# Side-chain replacements in a minibinder against the chaperone NapD

The starting design was a helical minibinder of 92 residues that lay across the β-strands of its target, the chaperone NapD from Ferrimonas.

Target sequence: MSQDYQVVSLVVHAKAEKQGQIEQEIAQIAGAEVVTATDDHKLIVTIEGESRQAVLNGIEAVNQTEGVISSALAYHQVDPLETQEPS

Starting design: SERERELRKGAHAYYVLYAEDGDEELALEVMARYAEKVLGSGEAARRFVRRFKRAESDEELEAVFQEFFGDIDLRPFWEIFRRVIEARRARQ

Folding the sequences together gives this model.
Amino acid sequence: MSQDYQVVSLVVHAKAEKQGQIEQEIAQIAGAEVVTATDDHKLIVTIEGESRQAVLNGIEAVNQTEGVISSALAYHQVDPLETQEPS
Amino acid sequence: SERERELRKGAHAYYVLYAEDGDEELALEVMARYAEKVLGSGEAARRFVRRFKRAESDEELEAVFQEFFGDIDLRPFWEIFRRVIEARRARQ
Repeated sequence: MSQDYQVVSLVVHAKAEKQGQIEQEIAQIAGAEVVTATDDHKLIVTIEGESRQAVLNGIEAVNQTEGVISSALAYHQVDPLETQEPS
Repeated sequence: SERERELRKGAHAYYVLYAEDGDEELALEVMARYAEKVLGSGEAARRFVRRFKRAESDEELEAVFQEFFGDIDLRPFWEIFRRVIEARRARQ
């Protein structure tokens, strides 16, 4: 059965010279958004999806992005009762 | 809801920026950006952020959110409200 709607937020530490490239690549990941960047090259990234697998795929894609030094899960919420599926 | 999800992104980003970096100015800017998406008005977003910034308890945060976003179920926000207040108190 499909997983409930999930949202994760990551703090992504990026190599300074790769930050723009990383932002562009992350913006192309399904359900992902770069919310903002800090002056010490951290990116606040949210990933949302309609299943656990969709979110896990997004996290993996972020981790595989060249120039990412590390990422840390800062927020994870599962909405079993609060997800009002659009369709 | 879509509106709830957008507002939560702003609140969480605020918390991470404030708690991790201590950059309140950037944190408020991000909160305002997401509030504006939901409210549809930059003026309303600025009023909200002014109230949001001065809240001293998670109860006050909930009251402020209820006032500006009364159509949104705030139960998913209770934990992030506590985290925000804890972070503000830790930095006093």

The binder's first helix supplied most of the interface. Its His12, Ala13, Val16 and Leu17 covered a patch formed by target Val35, Thr36, Ile44, Ala74 and Tyr75. Salt bridges joined binder Arg8 to target Asp79, binder Lys9 to target Glu33 and Glu48, and binder Asp21 to target Lys42. The second helix ran beside target Glu33, Val35 and Thr36.

All structures and outcomes were computed, not measured, with each effect inferred by comparing predicted interfaces. Each mutant was made from, and judged against, the best design up to that point, termed the baseline.

## Tryptophan in place of Arg33

Tryptophan in place of Arg33 was predicted to weaken binding. The arginine, in the second helix, had hydrogen-bonded to the backbone of target Val35, whereas the mutant could not be placed reliably. A rigid indole may have been a poor substitute for a long, flexible donor.

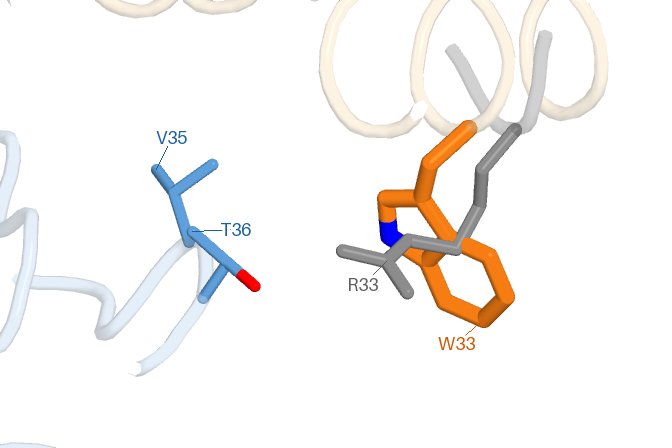
Tryptophan (orange) in place of binder Arg33 (gray), with target Val35 and Thr36 (blue). Throughout, dashed lines are the polar contacts of just the one model drawn; only those that persist from model to model count as bonds in the text.

## Isoleucine in place of Arg33

For isoleucine in place of Arg33, the computed consequence was poorer binding. Again no dependable pose emerged. Isoleucine's side chain cannot donate a hydrogen bond to target Val35, so losing that bond may have hurt both mutants. Arg33 stayed.

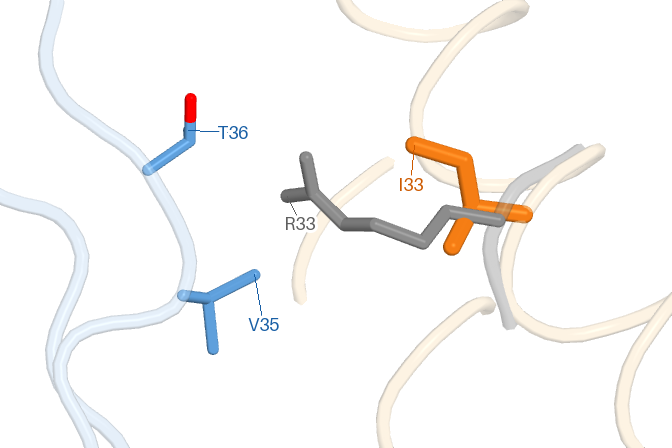
Isoleucine in place of binder Arg33, with target Val35 and Thr36.

## Arginine in place of Asp23

Modelling suggested that arginine in place of Asp23 enhanced recognition of the target. The aspartate, in a binder loop, had made no lasting contact. Arginine rested against target Thr38 and formed salt bridges with target Asp39 and Asp40. Matching this acidic loop with a positive charge apparently outweighed the proximity of target Lys42. The mutant became the baseline.

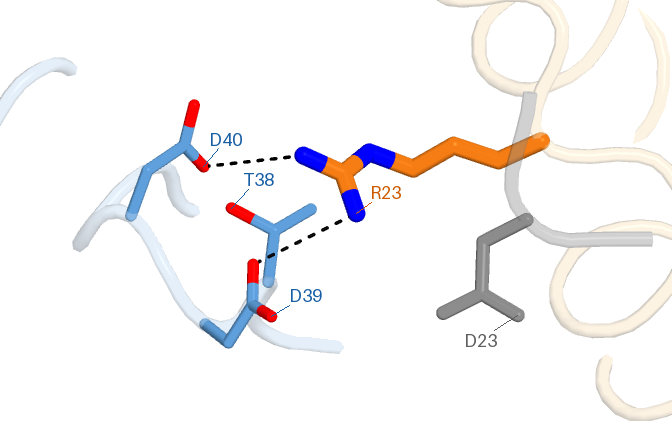
Arginine in place of binder Asp23, with target Thr38, Asp39 and Asp40.

## Phenylalanine in place of Arg5

Phenylalanine in place of Arg5 was examined, and the prediction was reduced binding. The arginine, early in the first helix, had lain against target Tyr5; the mutant's placement was uncertain. A positive charge may suit this acidic neighbourhood better than an aromatic ring. Arg5 was kept.

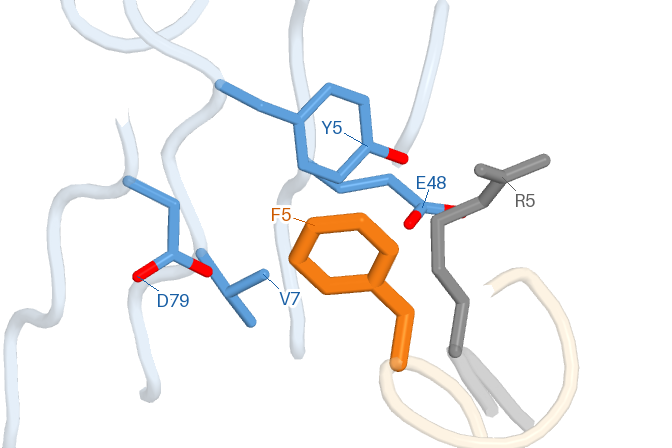
Phenylalanine in place of binder Arg5, with target Tyr5, Val7, Glu48 and Asp79.

## Tryptophan in place of Leu17

Tryptophan in place of Leu17 gave what was expected to be a worse binder. The leucine had nestled against target Thr36 and Ile44, and the mutant found no convincing pose. The indole was perhaps too bulky for the space between helix and strands, and it was not adopted.

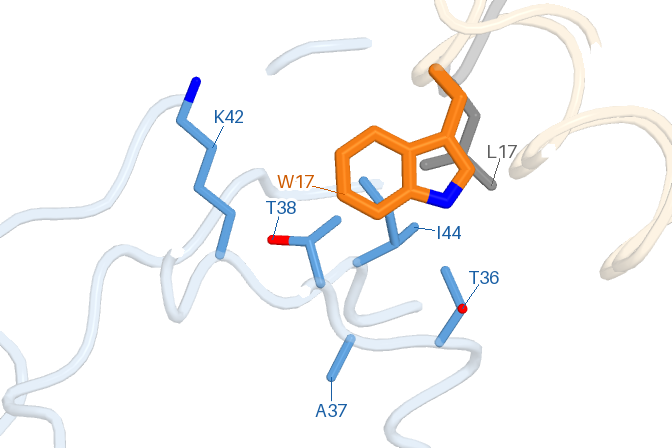
Tryptophan in place of binder Leu17, with target Thr36, Thr38, Lys42 and Ile44.

## Isoleucine in place of Glu6, alanine in place of Leu17

With isoleucine in place of Glu6 and alanine in place of Leu17, predicted affinity fell sharply. The pair removed a like charge near target Glu33 but also most of the side chain that had met target Thr36 and Ile44. Lost packing was a plausible cause, although neither replacement was isolated and no reliable pose was obtained. Both were dropped.

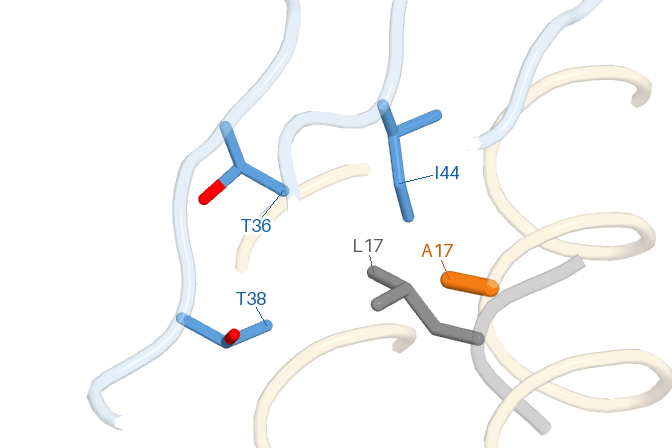
Alanine in place of binder Leu17, with target Thr36, Thr38 and Ile44.

## Methionine in place of His12

Methionine in place of His12 greatly strengthened predicted binding. In the baseline, the histidine had touched target Val7, Tyr75 and Gln77, hydrogen-bonding to the last. Methionine gave up Gln77, kept the other contacts and reached target Val8 and Ser9. Its flexible, nonpolar chain probably followed the strand surface more closely than the ring had. Met12 was carried forward.

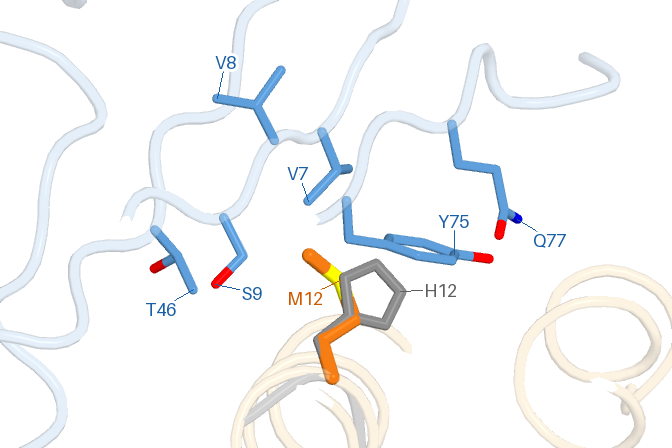
Methionine in place of binder His12, with target Val7, Val8, Ser9, Tyr75 and Gln77.

## Proline in place of Arg23

For proline in place of Arg23, the modelled result was worse binding. Proline lost the contacts with target Thr38, Asp39 and Asp40, supporting the inference that this loop favored a positive partner. Binder Asp21 also lost its bridge to target Lys42. New contacts from binder Glu20 to target Val11 and binder Arg75 to target Glu82 evidently did not compensate, and Arg23 remained.

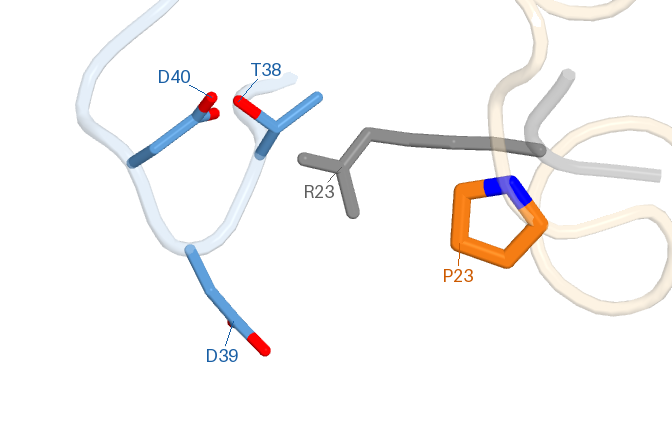
Proline in place of binder Arg23, with target Thr38, Asp39 and Asp40.

## Tyrosine in place of Leu17

The model indicated that tyrosine in place of Leu17 severely hindered recognition. The mutant could not be positioned with confidence. As with tryptophan, a large, flat ring seemed ill suited to leucine's site on target Thr36 and Ile44. The baseline stood.

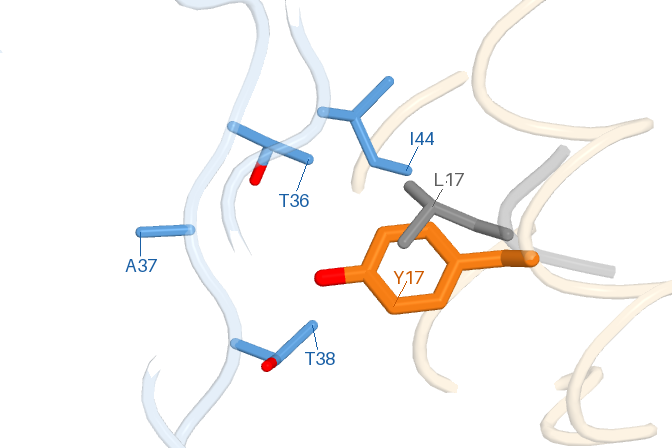
Tyrosine in place of binder Leu17, with target Thr36, Ala37, Thr38 and Ile44.

## Phenylalanine in place of Ile80, methionine in place of Arg83

Phenylalanine in place of Ile80 was tested with methionine in place of Arg83, and the prediction was much reduced binding. Both fifth-helix positions still touched target Tyr75, but binder Tyr15 and Glu79 no longer did. Disturbed packing around that ring may have outweighed a new salt bridge from binder Arg5 to target Glu48. Neither replacement could be blamed alone, and neither was kept.

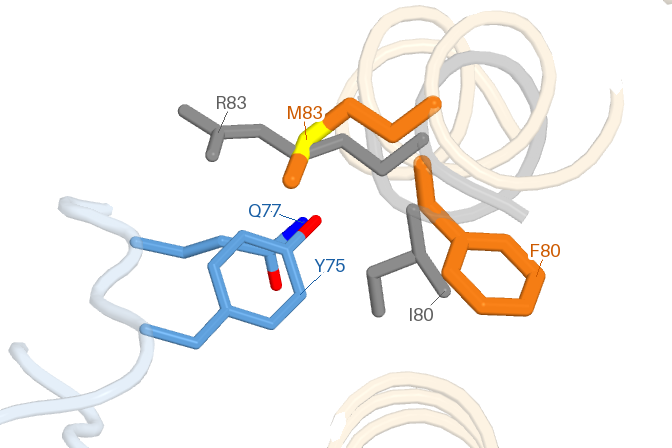
Phenylalanine and methionine in place of binder Ile80 and Arg83, with target Tyr75 and Gln77.

## Valine in place of Ala13, proline in place of Glu79

Valine in place of Ala13, together with proline in place of Glu79, gave a binder expected to be better. Valine kept alanine's contact with target Val35 and added target Ile44, plausibly filling a hydrophobic gap. In the fifth helix, proline met target Gln77 where glutamate had met target Tyr75. Binder Lys9 gained packing against target Val35 and Thr46, and binder Met12 also reached that threonine. Credit could not be divided, and both replacements entered the baseline.

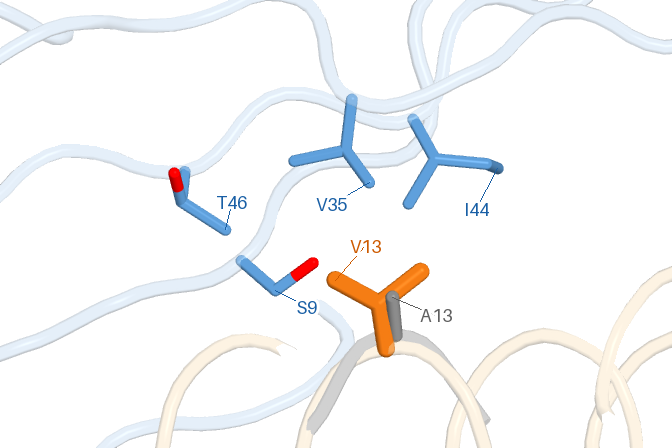
Valine in place of binder Ala13, with target Ser9, Val35, Ile44 and Thr46.

## Leucine in place of Asp21

With leucine in place of Asp21, computed affinity rose. The aspartate, late in the first helix, had bridged to target Lys42 while lying near the like charge of target Asp40. Leucine instead leaned on target Val11. Nonpolar packing was apparently worth more than a salt bridge offset by repulsion, and Leu21 was carried forward.

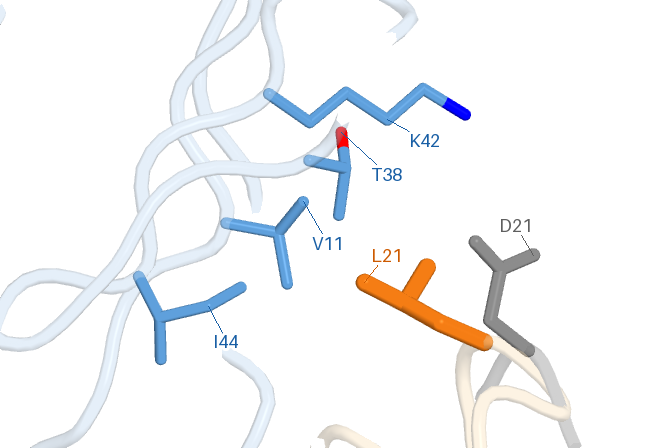
Leucine in place of binder Asp21, with target Val11, Thr38, Lys42 and Ile44.

## Methionine in place of Arg8

Methionine in place of Arg8 was predicted to weaken binding greatly. The salt bridge to target Asp79 vanished, and methionine found no stable partner. The binder shifted, separating its Lys9 from target Val35 and its Met12 from target Thr46. The bridge may therefore have held the first helix in position. Arg8 was retained.

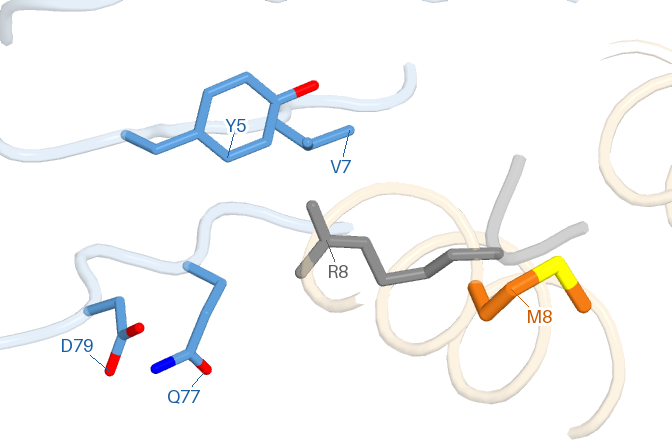
Methionine in place of binder Arg8, with target Tyr5, Val7, Gln77 and Asp79.

## Leucine in place of Lys9, alanine in place of Ile80

For leucine in place of Lys9 with alanine in place of Ile80, the computed consequence was far poorer binding. Leucine touched only target Thr46, forfeiting lysine's packing on target Val35 and its bridges to target Glu33 and Glu48. Alanine still met target Tyr75. Binder Tyr34 lost its hydrogen bond to target Glu33, and binder Pro79 left target Gln77, although binder Arg5 and Arg8 gained packing. Lost charge pairing was a likely contributor but was not isolated. The pair was discarded.

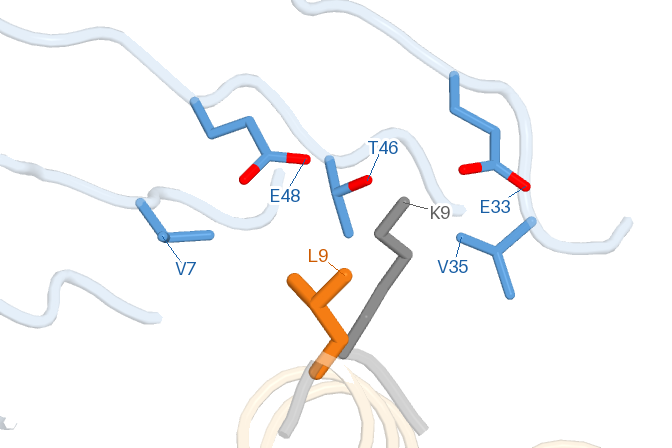
Leucine in place of binder Lys9, with target Glu33, Val35, Thr46 and Glu48.

## Arginine in place of Gln66

Modelling suggested that arginine in place of Gln66 had little effect on recognition. Neither side chain at this fourth-helix position engaged the target consistently, which probably explained the indifference. The baseline was unchanged.

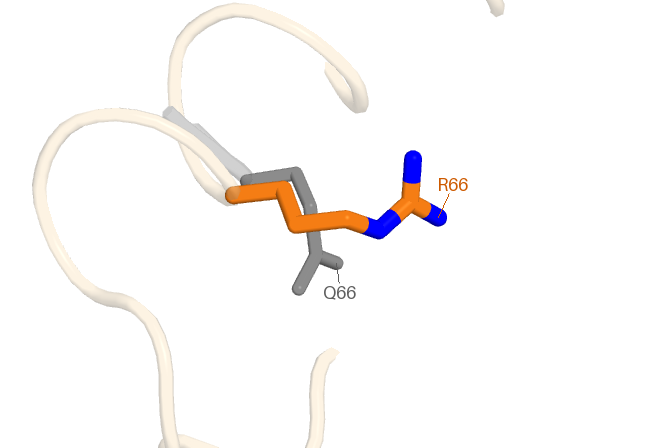
Arginine in place of binder Gln66, with no target residue near enough to draw.

## Phenylalanine in place of Leu17

When phenylalanine in place of Leu17 was examined, the prediction was strongly reduced binding. The ring kept leucine's contacts with target Thr36 and Ile44 and added target Thr38. However, binder Val16 lost target Ile44, and binder Arg23 lost target Thr38. The ring seemed to crowd out its neighbours, consistent with the other aromatic mutants here. Leu17 stayed.

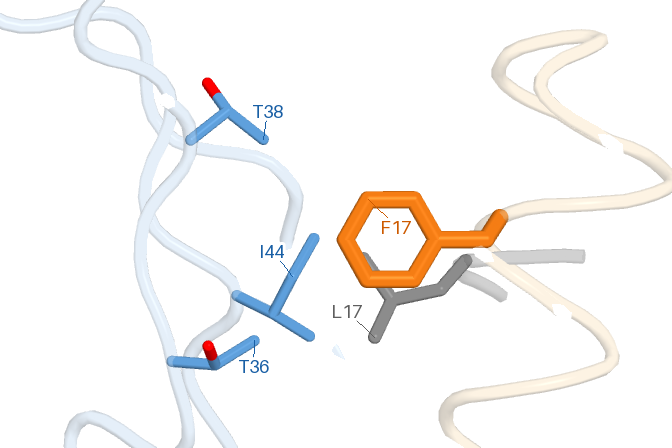
Phenylalanine in place of binder Leu17, with target Thr36, Thr38 and Ile44.

## Leucine in place of Arg8

Leucine in place of Arg8 yielded a binder expected to be far worse. Leucine only grazed target Val7 and could not bridge to target Asp79. The pose moved, and binder Lys9 and Met12 lost the same packing as with methionine at position 8. Both results pointed to a need for the charge, and Arg8 was kept.

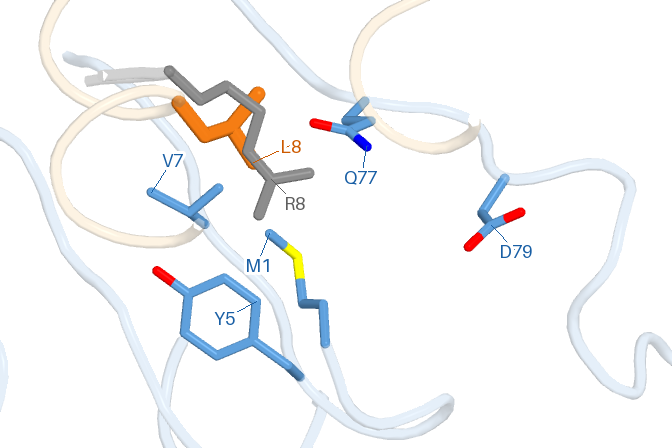
Leucine in place of binder Arg8, with target Tyr5, Val7, Gln77 and Asp79.

## Alanine in place of Glu20, glutamate in place of Lys37

With alanine in place of Glu20 and glutamate in place of Lys37, modelled affinity dropped steeply. No trustworthy pose was found. In the baseline, binder Glu20 had only brushed target Ala74, and binder Lys37 no longer held its original bridge to target Glu33, so these contacts did not explain the loss. Repulsion between the new glutamate and target Glu33 was one untested possibility. Neither replacement was adopted.

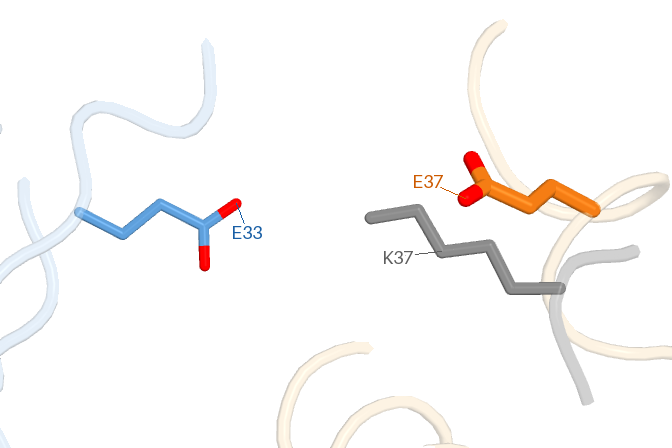
Glutamate in place of binder Lys37, overlaid on the earlier design's pose, with target Glu33.

## Arginine in place of Glu29

Arginine in place of Glu29 left predicted binding essentially unchanged. This second-helix position made no persistent target contact with either side chain, so its charge presumably mattered little. Glu29 remained.

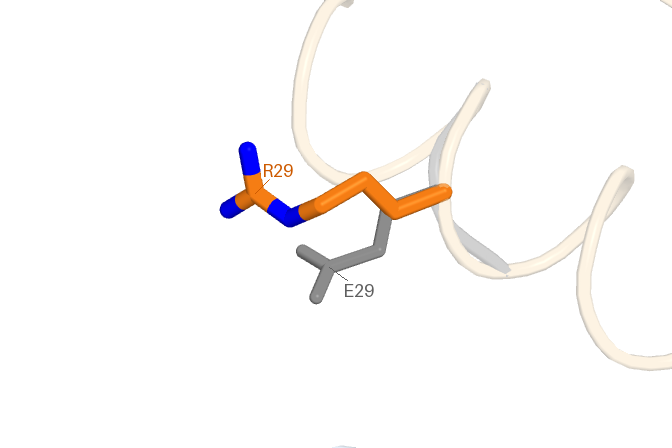
Arginine in place of binder Glu29, with no target residue near enough to draw.

## The design with Met12, Val13, Leu21, Arg23 and Pro79

The best design overall combined these five replacements. It had a confidently modelled interface and was predicted to bind far better than the starting design.

Final design: SERERELRKGAMVYYVLYAELGREELALEVMARYAEKVLGSGEAARRFVRRFKRAESDEELEAVFQEFFGDIDLRPFWPIFRRVIEARRARQ

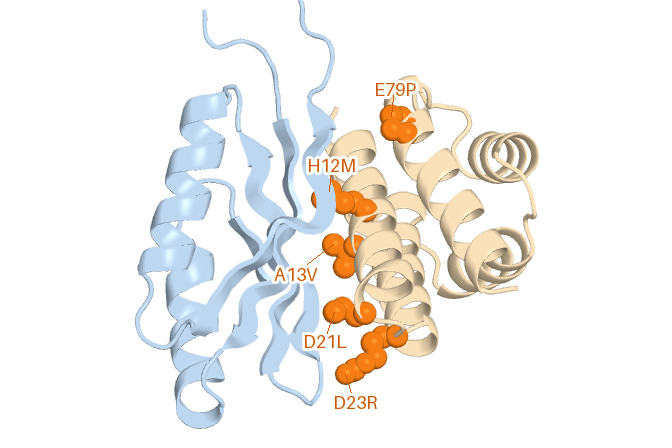
The final complex, with the target pale blue, the binder pale orange and side chains that differ from the start as orange spheres.

The predictions favored a first helix that laid nonpolar, non-aromatic side chains on the target's strands: Met12 over target Val7 and Tyr75, Val13 and Val16 around target Ile44, Leu17 against target Thr36 and Ile44, and Leu21 on target Val11. Around this core they favored positive charges facing the target's acidic residues, with binder Arg8 at Asp79, Lys9 at Glu33 and Glu48, and Arg23 at Asp39 and Asp40. Arginine was also preferred at binder positions 5 and 33, against target Tyr5 and the backbone of target Val35. Binder Pro79, Ile80 and Arg83 completed the interface at target Tyr75 and Gln77, although these positions, like 9 and 13, were changed only in pairs.

The predictions disfavored aromatic rings at binder position 17, uncharged replacements for the interface arginines, and the paired change that disturbed packing around target Tyr75. An added contact was not enough when it came at the expense of neighbouring ones.